# Fitting a nanobody to a DUF2147 domain-containing protein

The surface in question is a run of strands and adjoining loops on a DUF2147 domain-containing protein from Flavobacteriaceae, with a mixture of aliphatic, aromatic, polar and acidic side chains. The binder was a 113-residue nanobody with the usual three variable loops, CDR1 to CDR3. All structures and outcomes described here were computed, and none was measured.

Target sequence: MNKIYVLFTLIIMSNLSLAQDEKLVGTWVGNDKEGILIKFIFDDEGYVTMVSDGVEFGGKKFDVNGISASMKYKTDQSVNPHKVNYLLKDLSGEYPTTTMGGVYQYINDNSIKFRINPNLGESYDRFVDEVDEDTFILKKE

Starting nanobody: QVQLQESGGGLVQPGGSLRLSCAASGTTRRLSYAGWYRQAPGKERELVASIPGNFAYVYAESVEGRFTISRDNVKNTLYLQMNSLKPEDTAMYYCRDLLSDSWGQGTQVTVSS

Here is the predicted structure of the unmutated complex.
């Protein structure tokens, strides 16, 4: 009576995911469908700020209807188009983190197309054929 | 100095639609951080919908999927499209500019058969 124990330690060398798209870091500037100046600012600490006509939404600390919040971003470059999720965190800790986001695609090294769902808790998974109000074509500053 | 003027309220049957407008004057600044609030008789004023910075739409749960906030930057006008109206939507509706903390005078919406 022999029990054979084969202990195989599978060392899974997970490739360290390049979790953020490093090319995204910086300031992207353009206009929305109605001609309003738009900026998307992605910093190297993983925070995102969206700016419409000089009014900011996001970053390390900002106000959303009386709630102090932060907004980080996470990218998924394993899908096409690439996904970006914005994580809107209540800094008091009273409410769970809300996710919003959408998709992006580089047109070239200095131009990018975003489609971002403005409804909190929702995201887009694709572009639409006609450029809608939630689609932004931006150039790197 | 921002002055807000609401319009578009009225009497409507359940299931009907209304579009509220809020025209801004006394400024050339766009309503980049603005919203709609409502107050029913005997209740506190509550948020209905807001656009904090034109990138996120925030809705009260009771109106989600039925109401749509939008803005016309040329006319400097905020809109609230209200579909599938219910009697519980009956209230005075107010426009607010959150940056200046300015309020309009309100427009009455009454949903009744």
């Amino acid at each position: 009576m022999n029990k054979i124990y084969v202990l195989f330690t599978l060392i899974i060398m997970s490739n360290l995911s390049l979790a953020q798209d490093e090319k995204l870091v910086g300031t992207w500037v353009g206009n929305d469908k109605e001609g309003i100046l738009i900026k998307f600012i992605f910093d190297d600490e993983g925070y995102v700020t969206m700016v419409s006509d000089g009014v900011e939404f996001g970053g390390k600390k900002f106000d959303v209807n009386g709630i102090s919040a932060s907004m980080k971003y996470k990218t998924d470059q394993s899908v096409n188009p690439h996904k970006v999720n914005y994580l809107l965190k209540d800094l008091s800790g009273e409410y769970p983190t809300t996710t919003m986001g959408g998709v992006y695609q580089y047109i070239n090294d200095n131009s990018i197309k975003f489609r971002i769902n403005p409804n909190l808790g929702e995201s887009y998974d694709r572009f639409v054929d006609e450029v809608d109000e939630d689609t932004f074509i931006l150039k790197k500053e | 100095q921002v002055q807000l003027q609401e319009s578009g309220g009225g009497l409507v049957q359940p299931g009907g639609s209304l579009r509220l407008s809020c025209a801004a004057s006394g400024t050339t600044r766009r309503l980049s951080y603005a919203g709609w609030y409502r107050q029913a008789p005997g209740k506190e004023r509550e948020l209905v919908a807001s656009i904090p910075g034109n990138f996120a739409y925030v809705y009260a749960e009771s109106v989600e999927g039925r109401f749509t906030i939008s803005r016309d930057n040329v006319k400097n006008t905020l809109y609230l499209q209200m579909n599938s109206l219910k009697p519980e939507d009956t209230a005075m509706y107010y426009c607010r500019d959150l940056l200046s903390d300015s309020w309009g005078q309100g427009t009455q919406v009454t949903v009744s058969s």

Residues are numbered sequentially along each chain, not by an antibody scheme. Each trial applied binder edits to the baseline, the best design up to that point.

## Trial 1: R30->Y, Y33->Q and Y59->R

These edits removed a charge and relocated a ring in CDR1, and added a charge to CDR2. The starting design could not be placed reliably on the target, so the old residues had no assignable contacts. Together the edits appeared to impair predicted binding and were dropped. The variant's placement was also uncertain, leaving the loss unexplained.

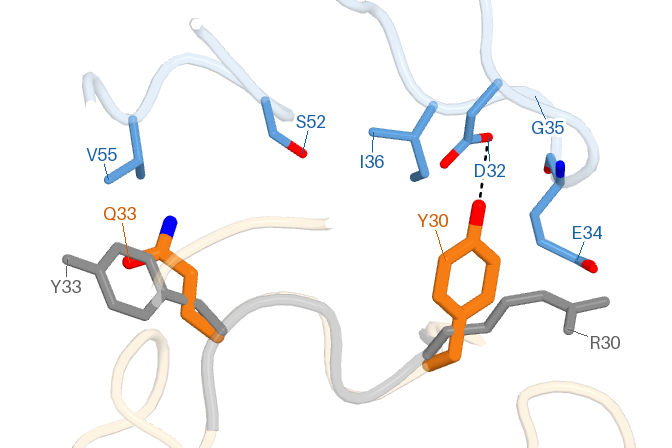
R30->Y and Y33->Q near target D32, E34, I36 and V55, with the old binder laid onto the new pose, old side chains gray, new ones orange and target residues blue. These views use one predicted model apiece and draw its polar contacts as dashes; the text follows the consensus of the predictions, so the two can differ.

## Trial 2: A56->F

A phenyl ring was added to binder A56, a CDR2 residue with no known partner. Predicted binding stayed about the same, and the baseline was retained. The extra nonpolar surface produced no dependable pose.

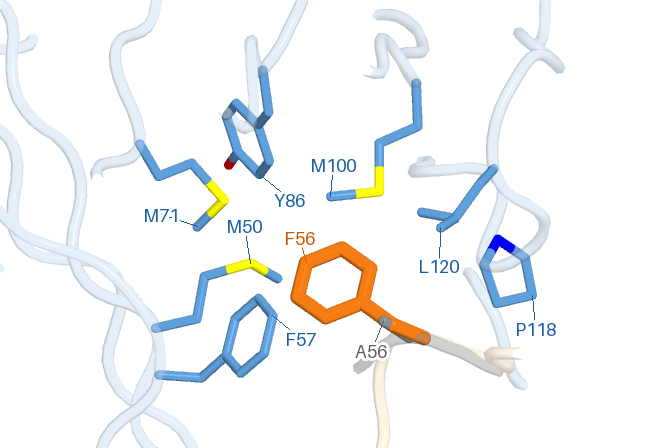
A56->F among target M50, F57, M100 and P118.

## Trial 3: N54->G, Y57->F and L98->Y

CDR2 lost an amide and a hydroxyl while CDR3 gained a phenol, all at sites with undefined contacts. Checked in silico, the combination looked like a wash and was set aside. The binder's orientation remained unresolved.

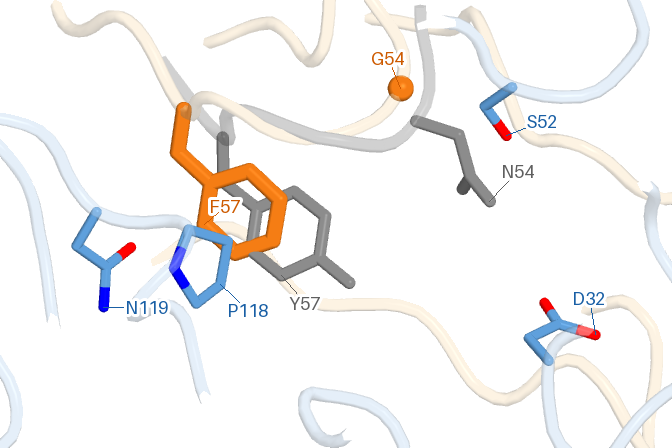
Y57->F and N54->G near target D32, S52, P118 and N119.

## Trial 4: N54->Y, F55->Y and Y57->I

These edits redistributed the aromatic groups of the still unplaced CDR2. The variant was expected to fall short of the baseline in binding, and was discarded. No trustworthy contacts emerged to show why.

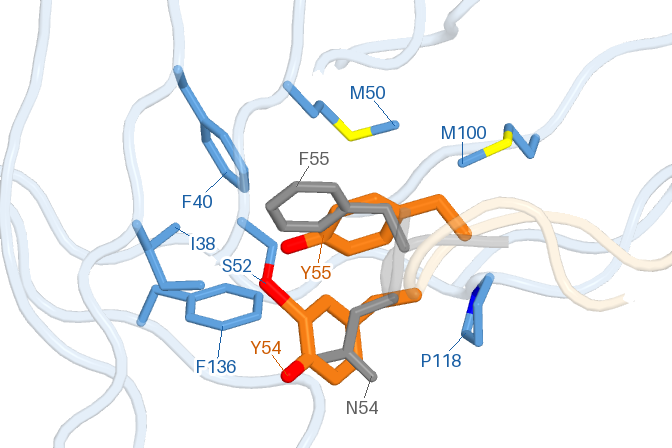
F55->Y and N54->Y near target I38, F40, M50 and F136.

## Trial 5: Y33->F

Binder Y33 in CDR1, its partners unknown, lost only its hydroxyl. Modelled engagement of the target waned, so tyrosine stayed. A polar role for the hydroxyl was conceivable, but there was no firm pose to support it.

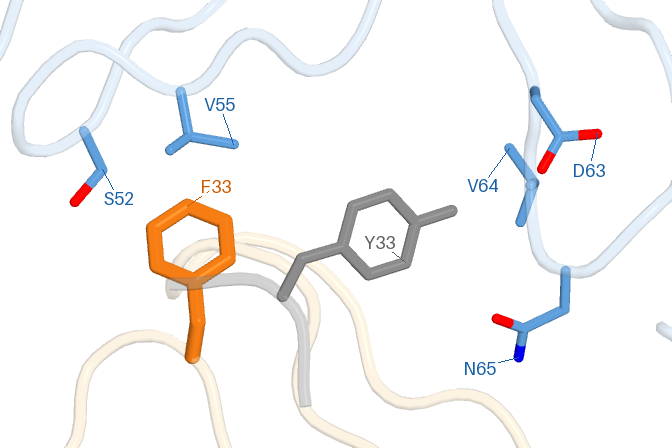
Y33->F near target S52, V55 and D63.

## Trial 6: Y57->R

A flexible cation replaced binder Y57 in CDR2, which had no established contacts. The edit appeared to improve predicted binding greatly, and the variant became the baseline.

The binder now took a defined pose, with its R57 resting against target P118 and their backbones hydrogen-bonded. Positive charge may have suited this acidic target, but R57 formed no salt bridge and a backbone bond does not require arginine, so the contacts explained the gain only partly.

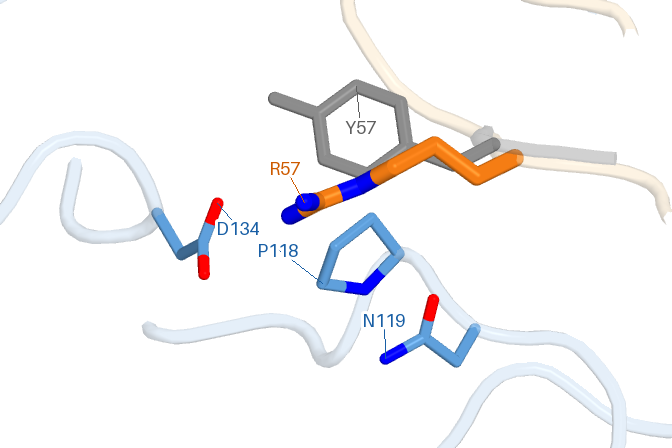
Y57->R beside target P118, N119 and D134.

## Trial 7: P52->Y

Binder P52 in CDR2 lay against target F57. With tyrosine there, predicted binding improved greatly, and the edit was carried forward.

Binder Y52 kept that contact, reached target V64 and hydrogen-bonded to the backbone of target N65. CDR1 also changed partners: binder R30 gained a salt bridge and S32 a hydrogen bond to target D53, while S32 left target V55. Binder Y33 exchanged its bonds to target D63 for one to the backbone of target S52. The larger ring probably covered the nonpolar patch better and helped reseat the neighbouring loop.

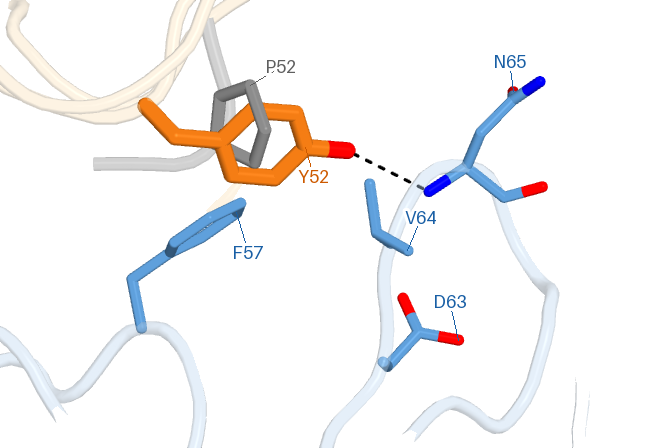
P52->Y beside target F57, V64 and N65.

## Trial 8: R30->Y

Binder R30 in CDR1 formed salt bridges with target D32, E34 and D53 and leaned on target I36. In silico, tyrosine looked like a downgrade, and arginine was kept.

The ring still met target I36, but the salt bridges vanished, as did the hydrogen bonds of binder S32 and Y33. Nonpolar contact apparently could not replace charge beside this acidic cluster.

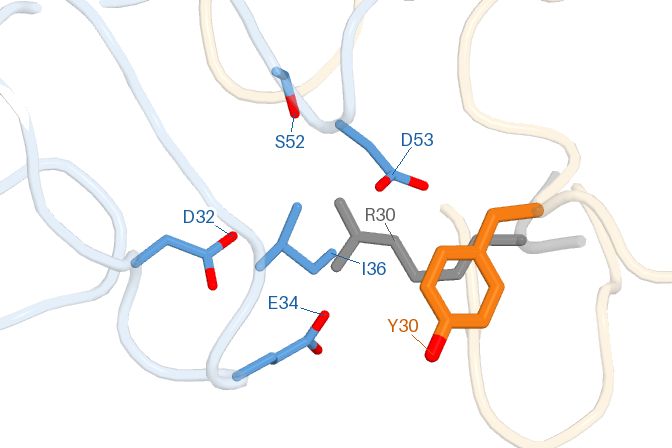
R30->Y among target D32, E34, I36 and D53.

## Trial 9: R30->L, A56->S and L99->H

Binder R30 paired with the acidic cluster, A56 touched target F57, and L99 in CDR3 touched target V55. Given these edits, the variant was expected to bind far less well than the baseline, and was rejected.

The pose shifted. Binder L30 only grazed target I36 and D53, S56 stayed on target F57, and H99 found no steady partner. New hydrogen bonds to target N65 and D32 accompanied the loss of those from binder S32 and Y33, and binder N54 left target F136. The missing charge probably contributed, though no edit was isolated.

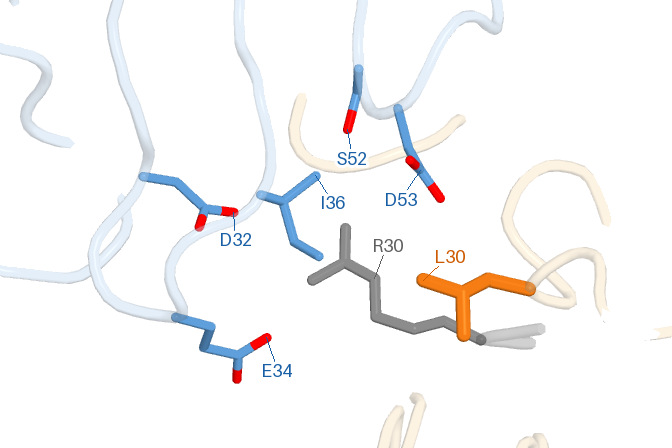
R30->L among target D32, E34, I36 and D53.

## Trial 10: R30->Q, F55->Y and Y59->D

Besides the salt-bridging R30, this trial altered two CDR2 residues: F55, nestled among target I38, F40, M50, V51, S52 and F57, and Y59, which brushed target N119. Modelled engagement fell sharply, and the baseline stood.

The variant could no longer be placed reliably. A more negative binder facing an acidic target, or a hydroxyl in a largely nonpolar site, could have been responsible.

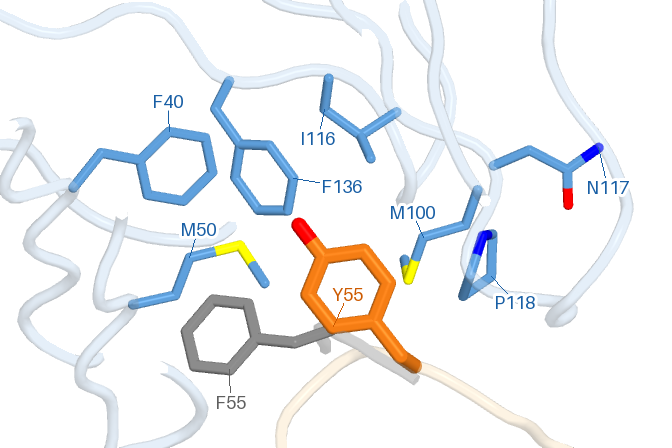
F55->Y near target F40, M50, M100 and F136, with the variant laid onto the earlier design's pose.

## Trial 11: L99->F

Binder L99 in CDR3 rested on target V55. Phenylalanine appeared to impair predicted binding and was not adopted. The ring touched the same valine and gained no other partner; the contacts did not explain the decline.

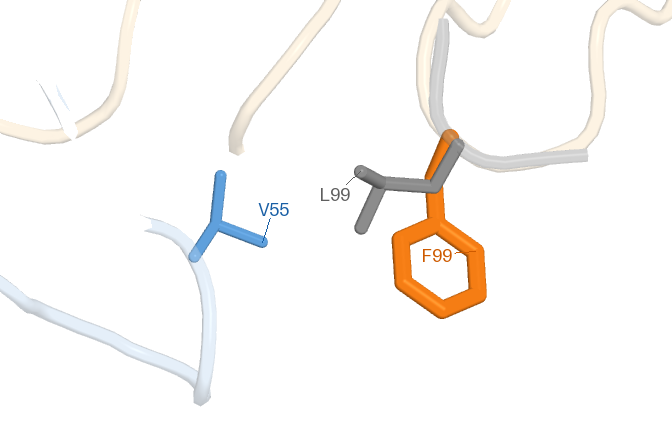
L99->F beside target V55.

## Trial 12: R30->W, N54->S and R57->V

Binder R30 engaged the acidic cluster, while N54 and R57 in CDR2 lay against target F136 and P118, respectively. For this variant, predicted binding deteriorated severely, and the edits were dropped.

Binder W30 kept only target I36, and the CDR1 hydrogen bonds again disappeared. Binder S54 retained target F136 and bonded to target D32, while V57 preserved the backbone bond to target P118 but lost the packing. Removing both arginines plausibly weakened the attraction to the target.

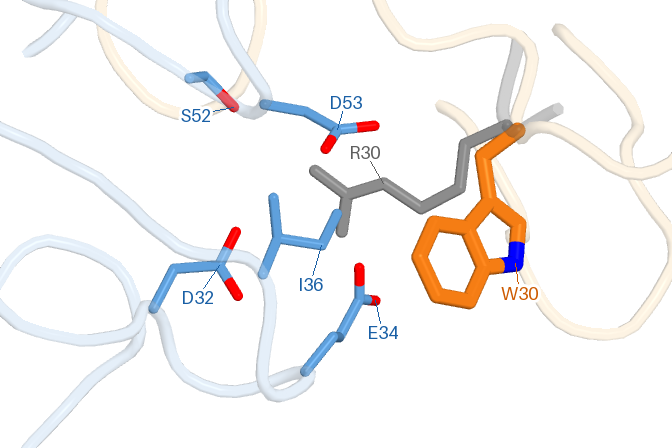
R30->W among target D32, E34, I36 and D53.

## Trial 13: R30->A, A56->S and R57->E

These edits truncated binder R30 at the acidic cluster, added a hydroxyl beside target F57 and reversed the charge beside target P118. The computed result looked like a major downgrade and was discarded. No dependable pose remained, so electrostatic repulsion was only a possible cause.

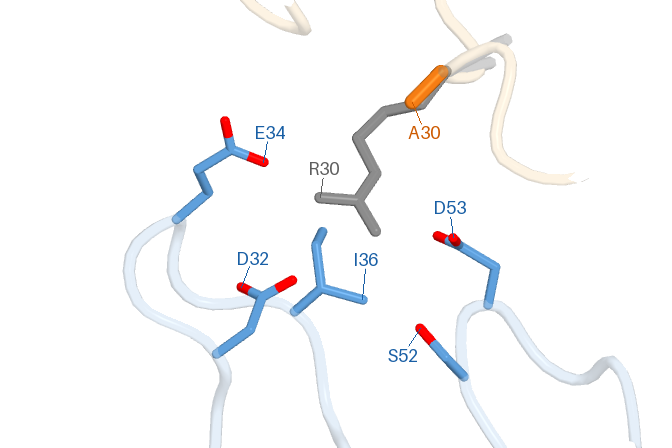
R30->A near target D32, E34 and D53, with the variant laid onto the earlier design's pose.

## Trial 14: Y52->R

Binder Y52 spanned target F57 and V64 and bonded to the backbone of target N65. With arginine, binding was expected to fall far short of the baseline, so tyrosine stayed.

Binder R52 held only target F57. Binder R30 also lost target D32, and S32 lost its bond to target D53. Positive charge was thus not helpful everywhere, and this site seemed to favor a broad ring.

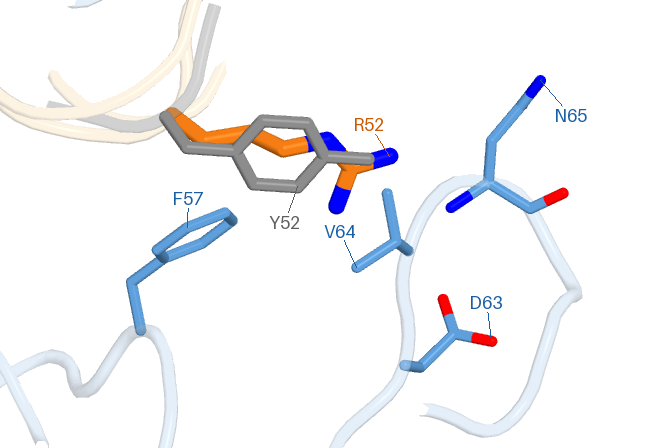
Y52->R beside target F57, V64 and N65.

## Trial 15: S32->T, Y33->N and Y52->L

Binder S32 bonded to target D53, Y33 met target V55 and the S52 backbone, and Y52 engaged target F57, V64 and N65. After these edits, modelled engagement waned steeply, and the baseline was retained.

Binder N33 preserved its predecessor's contacts, but T32 merely skimmed target I36 and S52, and L52 kept only target F57. Elsewhere, contacts with target E34 and D32 were gained, while binder R30, V58 and L99 lost their holds on target D53, L120 and V55, respectively. Leucine may have lacked the reach of tyrosine, although the other edits could share the blame.

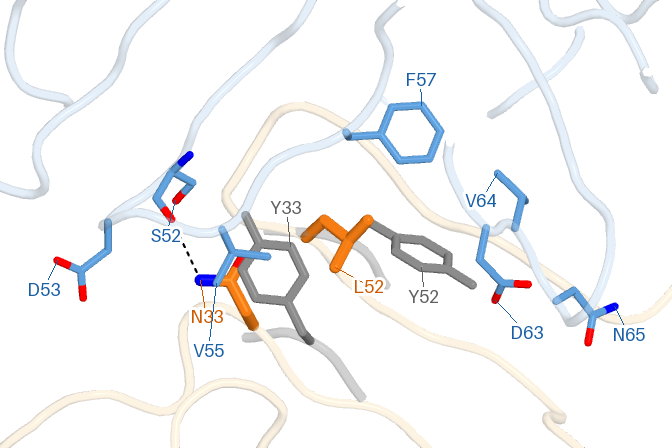
Y52->L and Y33->N near target S52, V55, F57 and V64.

## Trial 16: Y52->V, A56->Q and R57->L

All three edits fell in CDR2, where Y52 and A56 shared target F57 and R57 held target P118. They appeared to impair predicted binding greatly and were rejected. The pose became uncertain, perhaps because separate supports of the loop were disturbed at once.

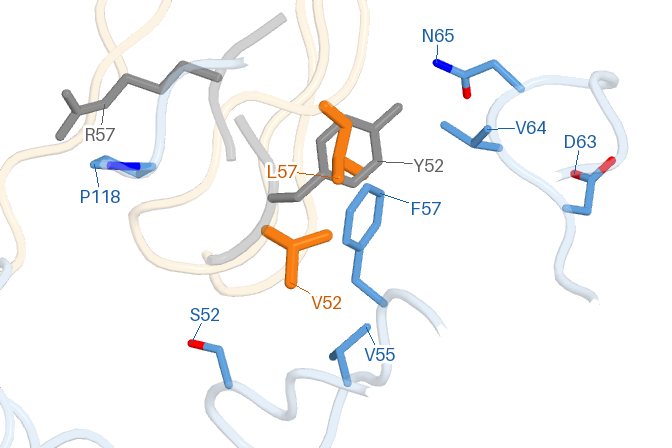
Y52->V and R57->L near target F57, V64, N65 and P118.

## Trial 17: Y33->A, N54->R and F55->M

Binder Y33 touched target V55 and bonded to the S52 backbone, N54 rested on target F136, and F55 occupied the nonpolar site around target M50. For this variant, predicted binding improved, and it became the baseline.

Binder R54 lay against target D32 and E34 and formed salt bridges with both and with E133, while binder R30 gave up D32 and E34 but kept D53. Binder M55 contacted target M50, V51, S52 and V55, and A33 retained V55 without the backbone bond. Binder S32 settled against target D53 and bonded to its backbone, and Y52 traded target V64 for V55. Sharing the acidic residues between two arginines may have driven the gain, but no edit could be credited alone.

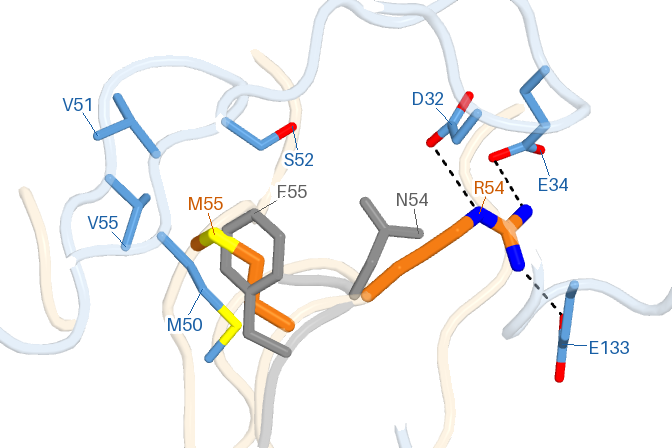
F55->M and N54->R among target D32, E34, M50, V55 and E133.

## The resulting design

The best design came from trial 17 and carried Y33->A, P52->Y, N54->R, F55->M and Y57->R. It was predicted to bind far better than the start, with a confidently modelled interface.

Final sequence: QVQLQESGGGLVQPGGSLRLSCAASGTTRRLSAAGWYRQAPGKERELVASIYGRMARVYAESVEGRFTISRDNVKNTLYLQMNSLKPEDTAMYYCRDLLSDSWGQGTQVTVSS

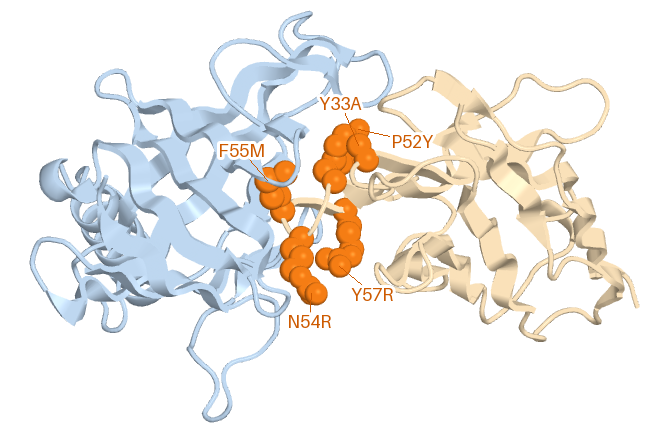
The whole final complex, with the target pale blue, the binder pale orange and side chains that differ from the start as orange spheres.

## What this target wants from a binder

The predictions favored an interface carried mainly by CDR2. The clearest evidence, from single edits, supported tyrosine at binder position 52 against target F57, and arginine at 57, which packed against target P118 and in the final design made backbone bonds to P118 and L120. Arginines at binder positions 30 and 54 complemented target D53, D32, E34 and E133, although R54 was tested only in combination.

Around these, modest nonpolar side chains sufficed: binder A33, M55 and L99 at target V55, A56 at target F57, and V58 at target L120. Binder S32 added a hydrogen bond to target D53, while framework Y37 and L47 met target N65 and framework N73 met target E34.

The predictions disfavored removing the charge at binder position 30, exchanging Y52 for a nonaromatic residue, and enlarging L99 to phenylalanine. Every combination that replaced binder R57 also fared far worse. Overall, they favored cations beside the target's carboxylates and well-fitted uncharged side chains over its nonpolar strands.